Scientist: The target is the addiction module toxin RelE from unclassified Quinella.

Target sequence: MQIIPTKKFNDDVEFYIRKKKFLKIHADIKTVTDELEKGNFVGDRLEGLDLPENTAAYKVLVANSSANVGKSHGFRLIYYLAIADEIYLLAIYSKKDDIRVVSDKRIEQLIEILLRPEEE

Starting nanobody, numbered sequentially along the chain: QVQLQESGGGLVQAGGSLRLSCAASGSTGTIFIMGWYRQAPGKEREFVAGINWLDITKYADSVKGRFTISRDNDTVYLQMNSLKPEDTAVYYCAATTDGGNTFGGELDYWGQGTQVTVSS

Here is the predicted structure of the unmutated complex.
């Protein structure tokens, strides 16, 4: 499995490190990426998204160790399982940050950007 | 903005080992990828190894199993074992603060390079 953090995902993580001082977020994310590297698609498959066949999007609950809270009150990590064993990390947000919650429509938009052919 | 200082190059016999270091300074943003490239005389510069801020690594096929990249904050190391004469090159440290860049791509910041010479 090849894990690819997207620009949106990297921007989200930088926000939490710089603005919220969640300095342990790397270790929290690693609990997920370790499973994905083994081919274990942790979390809940998101239903009702308009996605290409044989692909899927997932939401996984992640502890927020910096805030000393478990998975139910921690982060939500959104990833996309693409064709050819590629896994795109799309977004991460804390449940307590209403403005940063990622909607299903936003998830579809993030995936559309990944799938858009480059113009020549 | 970002300044990269390589060290650790030198002359070594085939089968020997060297450890390269690259310290980054002056960054106002997150360094998303740091890595090593090399250029032998008369050849194009090629990717050797990279590590991102999630400690996900990538290696060129020619160095897999012999070279190991690691990171401590904004300093990266390249442990080079079982060195061969074909590893002779100038080794460049590179980094990016652009969250959209990928391993092996053209990164934003480059060091001056350090010579590695492997004798028979």
């Amino acid at each position: 499995m090849q894990i690819i953090p997207t620009k949106k995902f990297n921007d989200d993580v930088e926000f939490y490190i710089r603005k919220k001082k969640f300095l342990k977020i790397h270790a929290d994310i690693k609990t997920v990426t370790d499973e994905l590297e083994k081919g274990n698609f942790v979390g809940d498959r998101l239903e009702g998204l308009d996605l290409p066949e044989n692909t899927a999007a997932y939401k996984v609950l992640v502890a927020n160790s910096s805030a000393n809270v478990g998975k139910s009150h921690g982060f939500r990590l959104i990833y996309y399982l693409a064709i050819a064993d590629e896994i795109y990390l799309l977004a991460i947000y804390s449940k307590k940050d209403d403005i940063r919650v990622v909607s299903d429509k936003r998830i579809e938009q993030l995936i559309e950007i990944l799938l858009r052919p480059e113009e020549e | 903005q970002v300044q990269l200082q390589e060290s650790g190059g030198g002359l070594v016999q085939a089968g020997g080992s060297l450890r390269l270091s690259c310290a980054a300074s002056g960054s106002t943003g997150t360094i998303f990828i740091m890595g090593w490239y090399r250029q032998a005389p008369g050849k194009e510069r090629e990717f050797v190894a990279g590590i991102n801020w999630l400690d996900i690594t990538k290696y060129a096929d020619s160095v897999k199993g012999r070279f190991t990249i690691s990171r401590d904050n904004d300093t990266v190391y390249l442990q080079m074992n079982s060195l061969k004469p074909e590893d002779t090159a100038v080794y460049y440290c590179a980094a990016t603060t652009d969250g959209g860049n990928t391993f092996g791509g053209e990164l934003d910041y480059w060091g001056q390079g350090t010579q590695v010479t492997v004798s028979s």

Colleague: The structures and outcomes here are all computed, and none has been measured.

Scientist: The first round changes the binder's glycine 29 to serine in CDR1 and glycine 99 to alanine in CDR3. What happens?

Colleague: The pair is predicted to be damaging. Gly29 grazes the target's Glu14 and Arg18, while the Gly99 backbone hydrogen-bonds to the target's Asn10. The variant cannot be placed reliably, so its contacts offer no explanation. The starting sequence remains the working design.

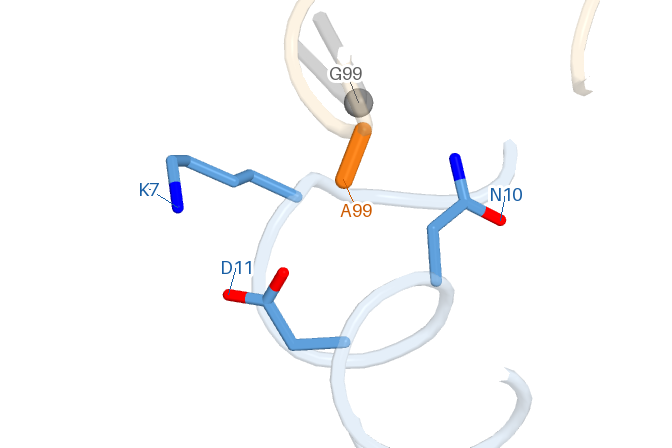
Glycine 99 to alanine, with the old residue gray, the new one orange, and target Lys7, Asn10 and Asp11 blue. Here and below, any dashes link polar atoms that lie close in one sampled model; the text goes by what most predictions agree on, which may be fewer bonds.

Scientist: How about threonine 30 to isoleucine, asparagine 52 to glycine, leucine 54 to glutamate and glycine 99 to glutamine?

Colleague: That scores far below the working design, with no dependable binding position. Originally, Thr30 in CDR1 hydrogen-bonds to target Glu14. In CDR2, Asn52 brushes target Pro5, and Leu54 rests against Pro5, His26 and Ile29. Putting a charge into that largely nonpolar patch may be costly, but the four edits cannot be separated.

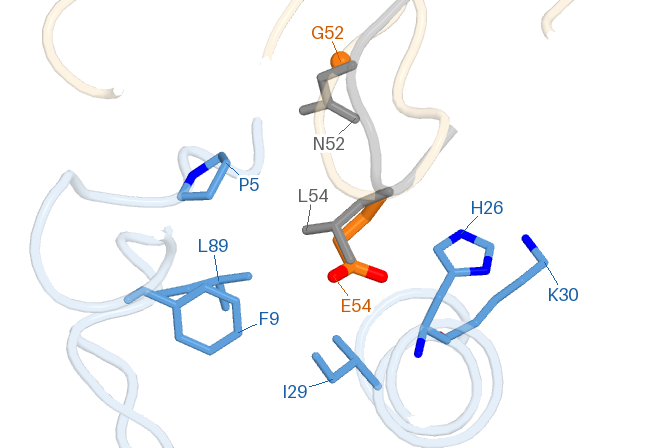
Leucine 54 to glutamate and asparagine 52 to glycine, overlaid on the earlier pose near target Pro5, His26 and Ile29.

Scientist: And glycine 99 to arginine alone?

Colleague: It is expected to hurt. The backbone bond to target Asn10 can no longer be confirmed, because the binder's placement becomes uncertain. With the backbone so close to the target helix, arginine may be too bulky.

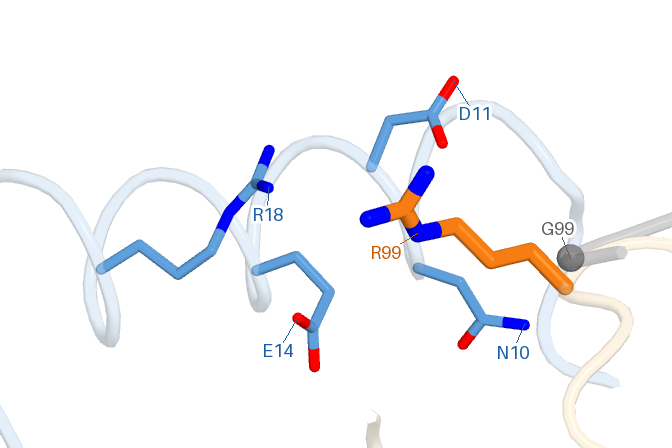
Glycine 99 to arginine, with target Asn10, Asp11, Glu14 and Arg18.

Scientist: What follows from threonine 28 to leucine, phenylalanine 32 to tryptophan, leucine 54 to arginine and glycine 100 to serine?

Colleague: The set is predicted to be very damaging, and it is unclear where the variant sits. In the working design's CDR1, Thr28 just reaches target Arg18 and Phe32 lies against target Asn10, while Gly100 in CDR3 grazes target Lys7. Arginine, like glutamate, may be a poor match for the largely nonpolar patch under Leu54, and tryptophan may crowd Asn10, but no single edit can be blamed.

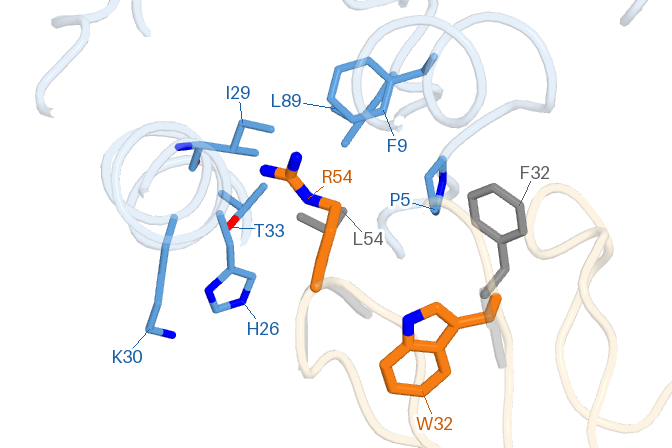
Leucine 54 to arginine and phenylalanine 32 to tryptophan, overlaid on the earlier pose near target Pro5, His26, Ile29 and Lys30.

Scientist: What about glycine 99 to serine?

Colleague: The modelled interface improves greatly, and this becomes the working design. Ser99 keeps the backbone bond to target Asn10 and adds hydrogen bonds to Lys7 and Asp11. A small hydroxyl group that both donates and accepts plausibly suits these opposite charges. Elsewhere, the binder's Thr30 gains a hydrogen bond to target Arg18 and its Trp53 settles against Glu14 and Ile17, although its Leu54 loses contact with Ile29.

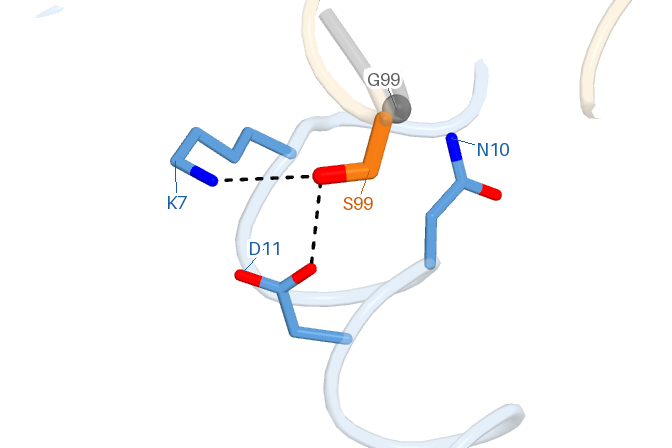
Glycine 99 to serine, with target Lys7, Asn10 and Asp11.

Scientist: On that background, what does threonine 30 to aspartate do?

Colleague: The variant is predicted to bind much more weakly. Thr30 hydrogen-bonds to target Glu14 and Arg18, whereas the aspartate version finds no convincing fit. Repulsion from Glu14 may outweigh any attraction to Arg18.

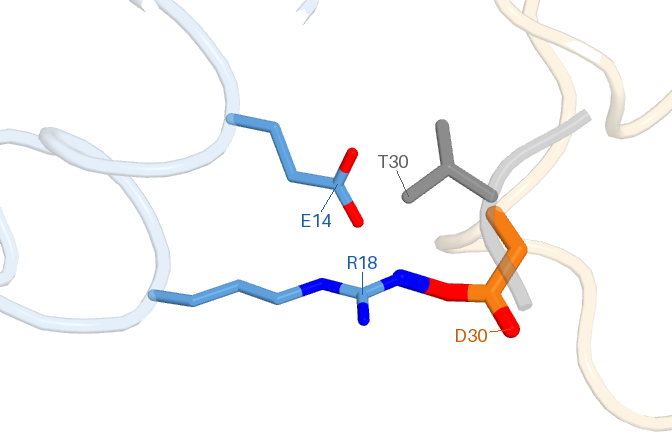
Threonine 30 to aspartate, with target Glu14 and Arg18.

Scientist: And its neighbor, glycine 29 to methionine?

Colleague: It is predicted to be tolerated, with essentially no change. Gly29 only skims target Arg18, and methionine makes no lasting contact, so the extra side chain seems to go unused. The working design keeps glycine.

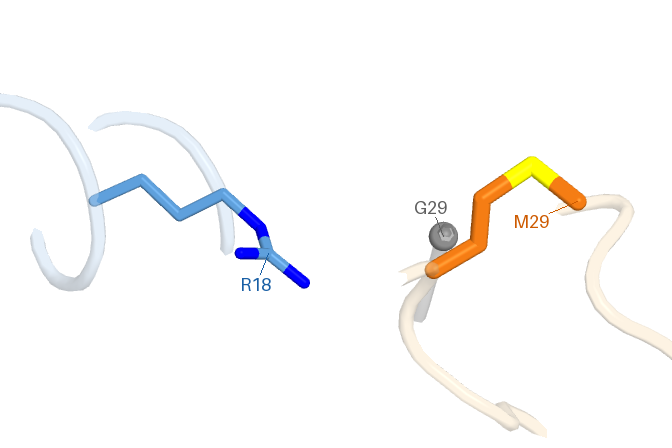
Glycine 29 to methionine, with target Arg18.

Scientist: This round combines glycine 29 to serine with three CDR3 edits: serine 99 to alanine, phenylalanine 103 to tryptophan and glycine 104 to tyrosine. How does it fare?

Colleague: The modelled interface deteriorates sharply. Ala99 retains the backbone bond to target Asn10 but, lacking a hydroxyl, loses the bonds to Lys7 and Asp11. The binder's Trp53 also leaves target Glu14 and Ile17. None of the other new residues touches the target consistently, which makes the missing hydroxyl a likely cause, though it is not isolated.

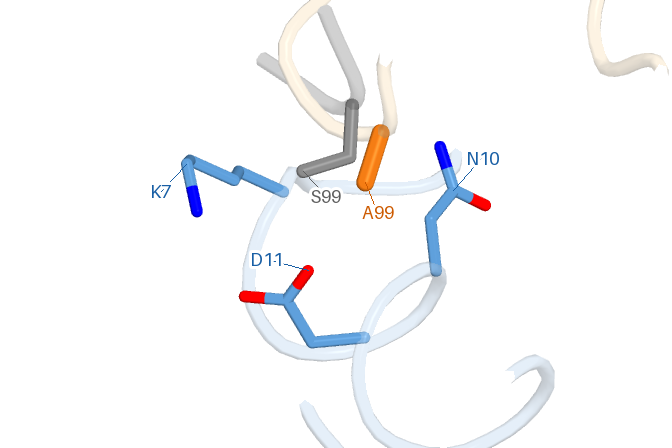
Serine 99 to alanine, with target Lys7, Asn10 and Asp11.

Scientist: What comes of glycine 29 to proline with tryptophan 53 to tyrosine?

Colleague: The pair is predicted to be advantageous, and both are carried forward. In CDR2, Tyr53 keeps the hydrogen bond to target Asn10 and the packing against Asn10 and Val13, giving up tryptophan's contacts with Glu14, Ile17 and His26. Pro29 only brushes the target. The binder's Asp55 gains a salt bridge to target Lys30, Ser99 nestles against Asn10, Leu54 trades Pro5 for Ile29, and Thr30 loses its bond to Arg18. A smaller ring may let CDR2 reseat, and proline may stiffen CDR1, but neither edit can take sole credit.

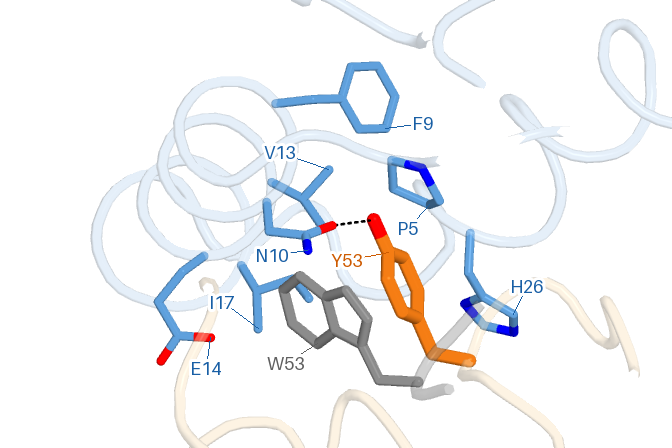
Tryptophan 53 to tyrosine, with target Asn10, Val13, Glu14, Ile17 and His26.

Scientist: What about threonine 28 to aspartate in CDR1, plus serine 99 to lysine?

Colleague: That scores below the working design. Position 28, previously disengaged, forms a salt bridge with target Arg18, and Lys99 forms salt bridges with Asp11 and Glu14, while serine's hydrogen bonds to Lys7 and Asp11 disappear. These contacts do not readily explain the decline. Perhaps the new charge pairs fail to repay the cost of shedding water.

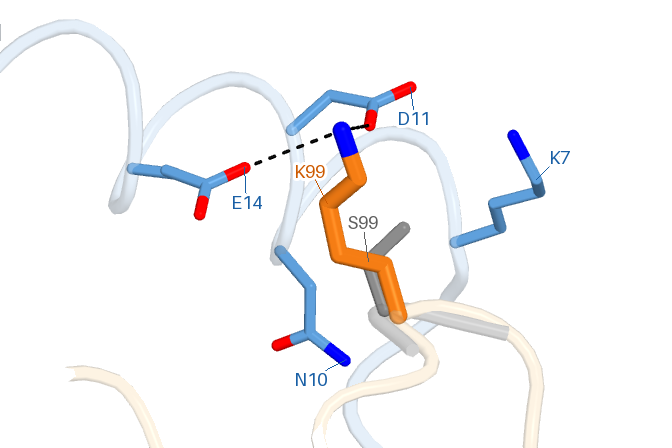
Serine 99 to lysine, with target Lys7, Asn10, Asp11 and Glu14.

Scientist: And threonine 30 to isoleucine by itself?

Colleague: This variant is predicted to bind more tightly and becomes the working design. It exchanges a hydrogen bond to target Glu14 for packing against Glu14 and Ile17. The carbon stem of that glutamate and the nearby isoleucine apparently offer a useful nonpolar surface. The same edit appears in the damaging second round, showing how a combination can hide a helpful member.

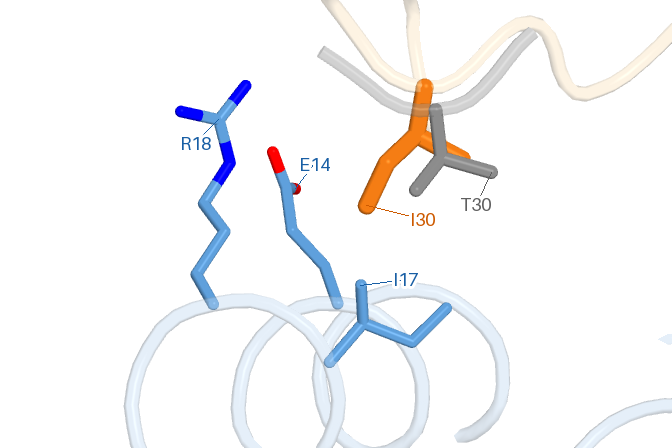
Threonine 30 to isoleucine, with target Glu14, Ile17 and Arg18.

Scientist: How do proline 29 to leucine and, in CDR2, isoleucine 56 to tyrosine compare?

Colleague: Together they are expected to hurt badly. Leu29 leans on target Arg18, Tyr56 keeps the contact with target Ile3 while adding packing and a hydrogen bond to Glu37, and Leu54 regains target Pro5. However, the binder's Asp55 loses its salt bridge to Lys30. That loss, or losing proline's rigidity, might matter, but the contacts leave the size of the drop unexplained.

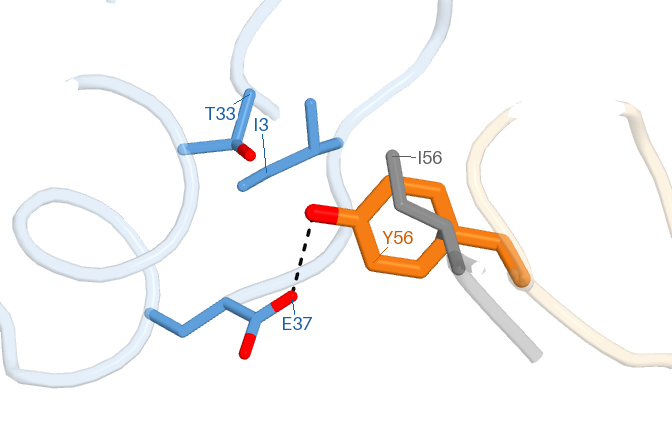
Isoleucine 56 to tyrosine, with target Ile3, Thr33 and Glu37.

Scientist: Next are leucine 54 to methionine, aspartate 55 to asparagine, serine 99 to glycine and glycine 100 to tyrosine. What is the outcome?

Colleague: They are predicted to be severely damaging, leaving no trustworthy arrangement of the complex. The edits remove the charge that pairs with target Lys30 and the hydroxyl that bonds to Lys7 and Asp11. They also alter the side chain facing target His26 and Ile29 and add bulk near Lys7. Any of these could contribute.

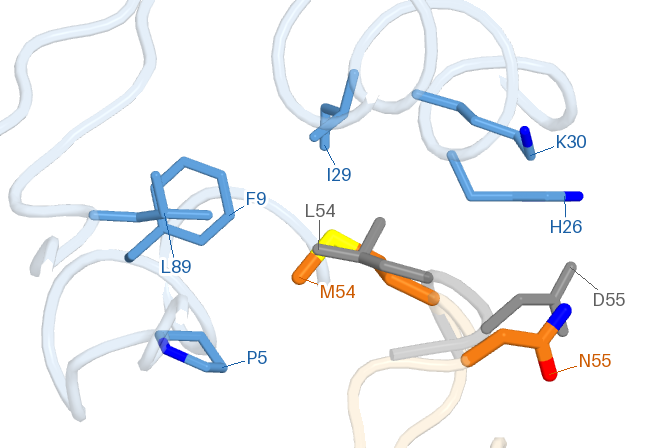
Leucine 54 to methionine and aspartate 55 to asparagine, with target His26, Ile29 and Lys30.

Scientist: What about proline 29 to phenylalanine, phenylalanine 32 to glutamate, leucine 54 to tyrosine and glycine 100 to tyrosine?

Colleague: This set scores far below the working design, and its placement is unreliable. Phe32 in CDR1 lies against target Asn10 and Glu14, so glutamate there would replace aromatic packing with possible repulsion. Tyrosine may also crowd the space Leu54 fills, though individual effects remain unresolved.

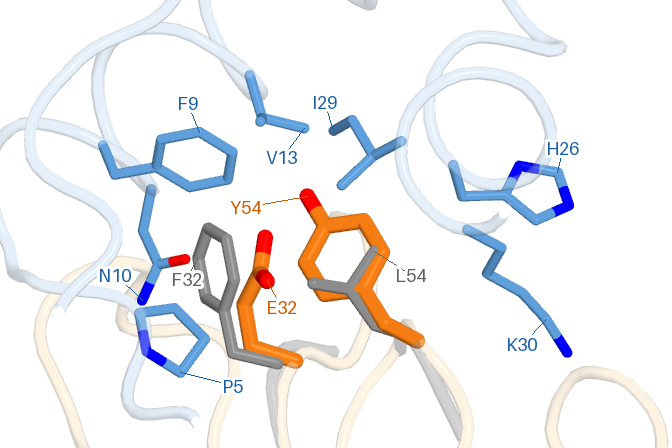
Leucine 54 to tyrosine and phenylalanine 32 to glutamate, overlaid on the earlier pose near target Asn10, Val13, His26 and Ile29.

Scientist: Within CDR3, what happens with aspartate 98 to serine, serine 99 to threonine, asparagine 101 to glycine and leucine 107 to methionine?

Colleague: The combination is expected to help, and all four join the working design. Thr99 keeps the bonds to target Asn10 and Asp11, loses the one to Lys7, and extends its packing from Asn10 to Asp11 and Glu14. Adding a methyl group while keeping the hydroxyl may give a snugger fit. The other positions make no persistent target contact before or after, but could contribute through loop shape or charge.

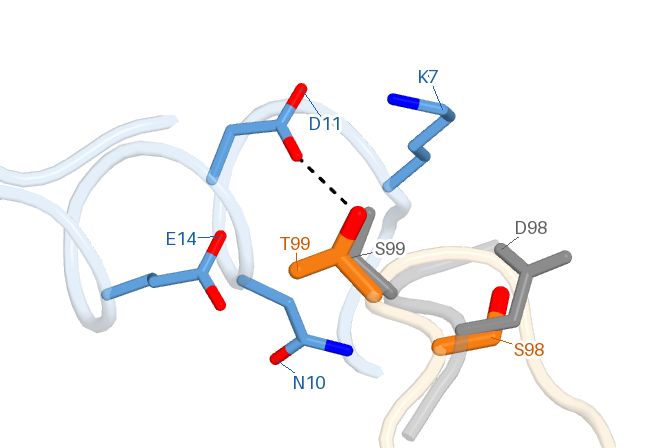
Serine 99 to threonine and aspartate 98 to serine, with target Lys7, Asn10, Asp11 and Glu14.

Scientist: And tyrosine 53 to aspartate with aspartate 55 to glycine?

Colleague: Predicted binding is far weaker, and no credible placement emerges. The binder loses both the ring that covers target Asn10 and Val13 and the partner for Lys30. CDR2 probably depends on at least one of them.

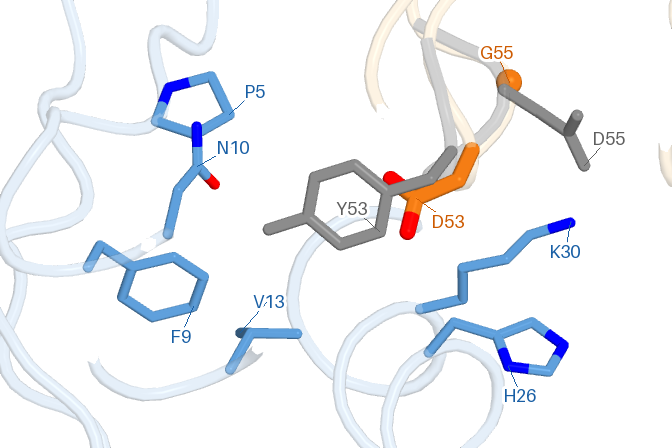
Tyrosine 53 to aspartate and aspartate 55 to glycine, overlaid on the earlier pose near target Asn10, Val13 and Lys30.

Scientist: How about isoleucine 30 to threonine, threonine 99 to alanine, threonine 102 to glycine and glycine 104 to tyrosine?

Colleague: The modelled interface deteriorates, so these edits are dropped. Thr30 scarcely reaches target Glu14 and Ile17, and Ala99 holds on to Asn10 but loses Asp11 and Glu14. The binder's Phe32 picks up contact with Glu14, while positions 102 and 104 stay disengaged. The thinner contacts at 30 and 99 are the likeliest explanation.

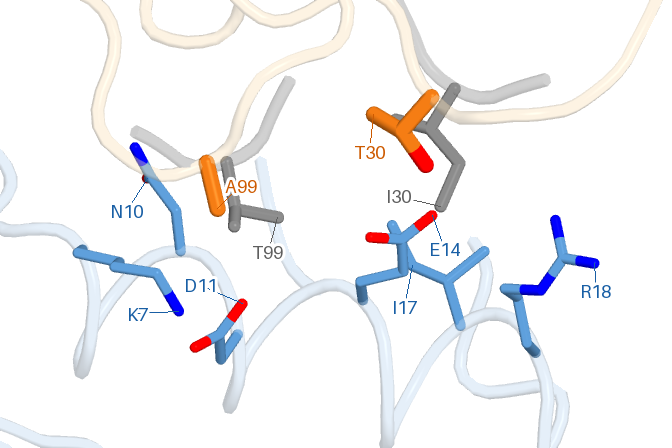
Threonine 99 to alanine and isoleucine 30 to threonine, with target Asn10, Asp11, Glu14 and Ile17.

Scientist: Which design comes out best overall?

Colleague: The one carrying Pro29, Ile30, Tyr53, Ser98, Thr99, Gly101 and Met107. It scores far above the starting nanobody, and its interface is predicted with confidence.

Final sequence: QVQLQESGGGLVQAGGSLRLSCAASGSTPIIFIMGWYRQAPGKEREFVAGINYLDITKYADSVKGRFTISRDNDTVYLQMNSLKPEDTAVYYCAATTSTGGTFGGEMDYWGQGTQVTVSS

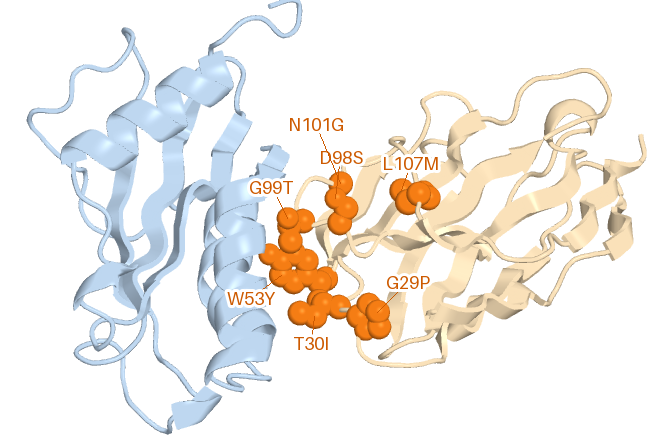
The final complex, with the target pale blue, the binder pale orange, and side chains that differ from the start as orange spheres.

Scientist: So what does this target want from a binder?

Colleague: The predictions favor a close fit along the target helix running through Asn10, Asp11, Val13, Glu14 and Ile17. The clearest evidence, from single edits, supports a small hydroxyl side chain at binder position 99 and a nonpolar isoleucine at 30. Aromatic rings at 32 and 53 complete that face. Beside it, the favored design sets Leu54 against target His26 and Ile29, Asp55 opposite Lys30, and Ile56 against Ile3, although these preferences, like the aromatic ones, rest on combined edits.

The predictions argue against aspartate at 30, long basic side chains at 99, and removing that position's hydroxyl. More tentatively, they disfavor acids at 32 or 53, charged or bulkier residues at 54, and losing the charge at 55. Extra contacts alone do not guarantee tighter predicted binding.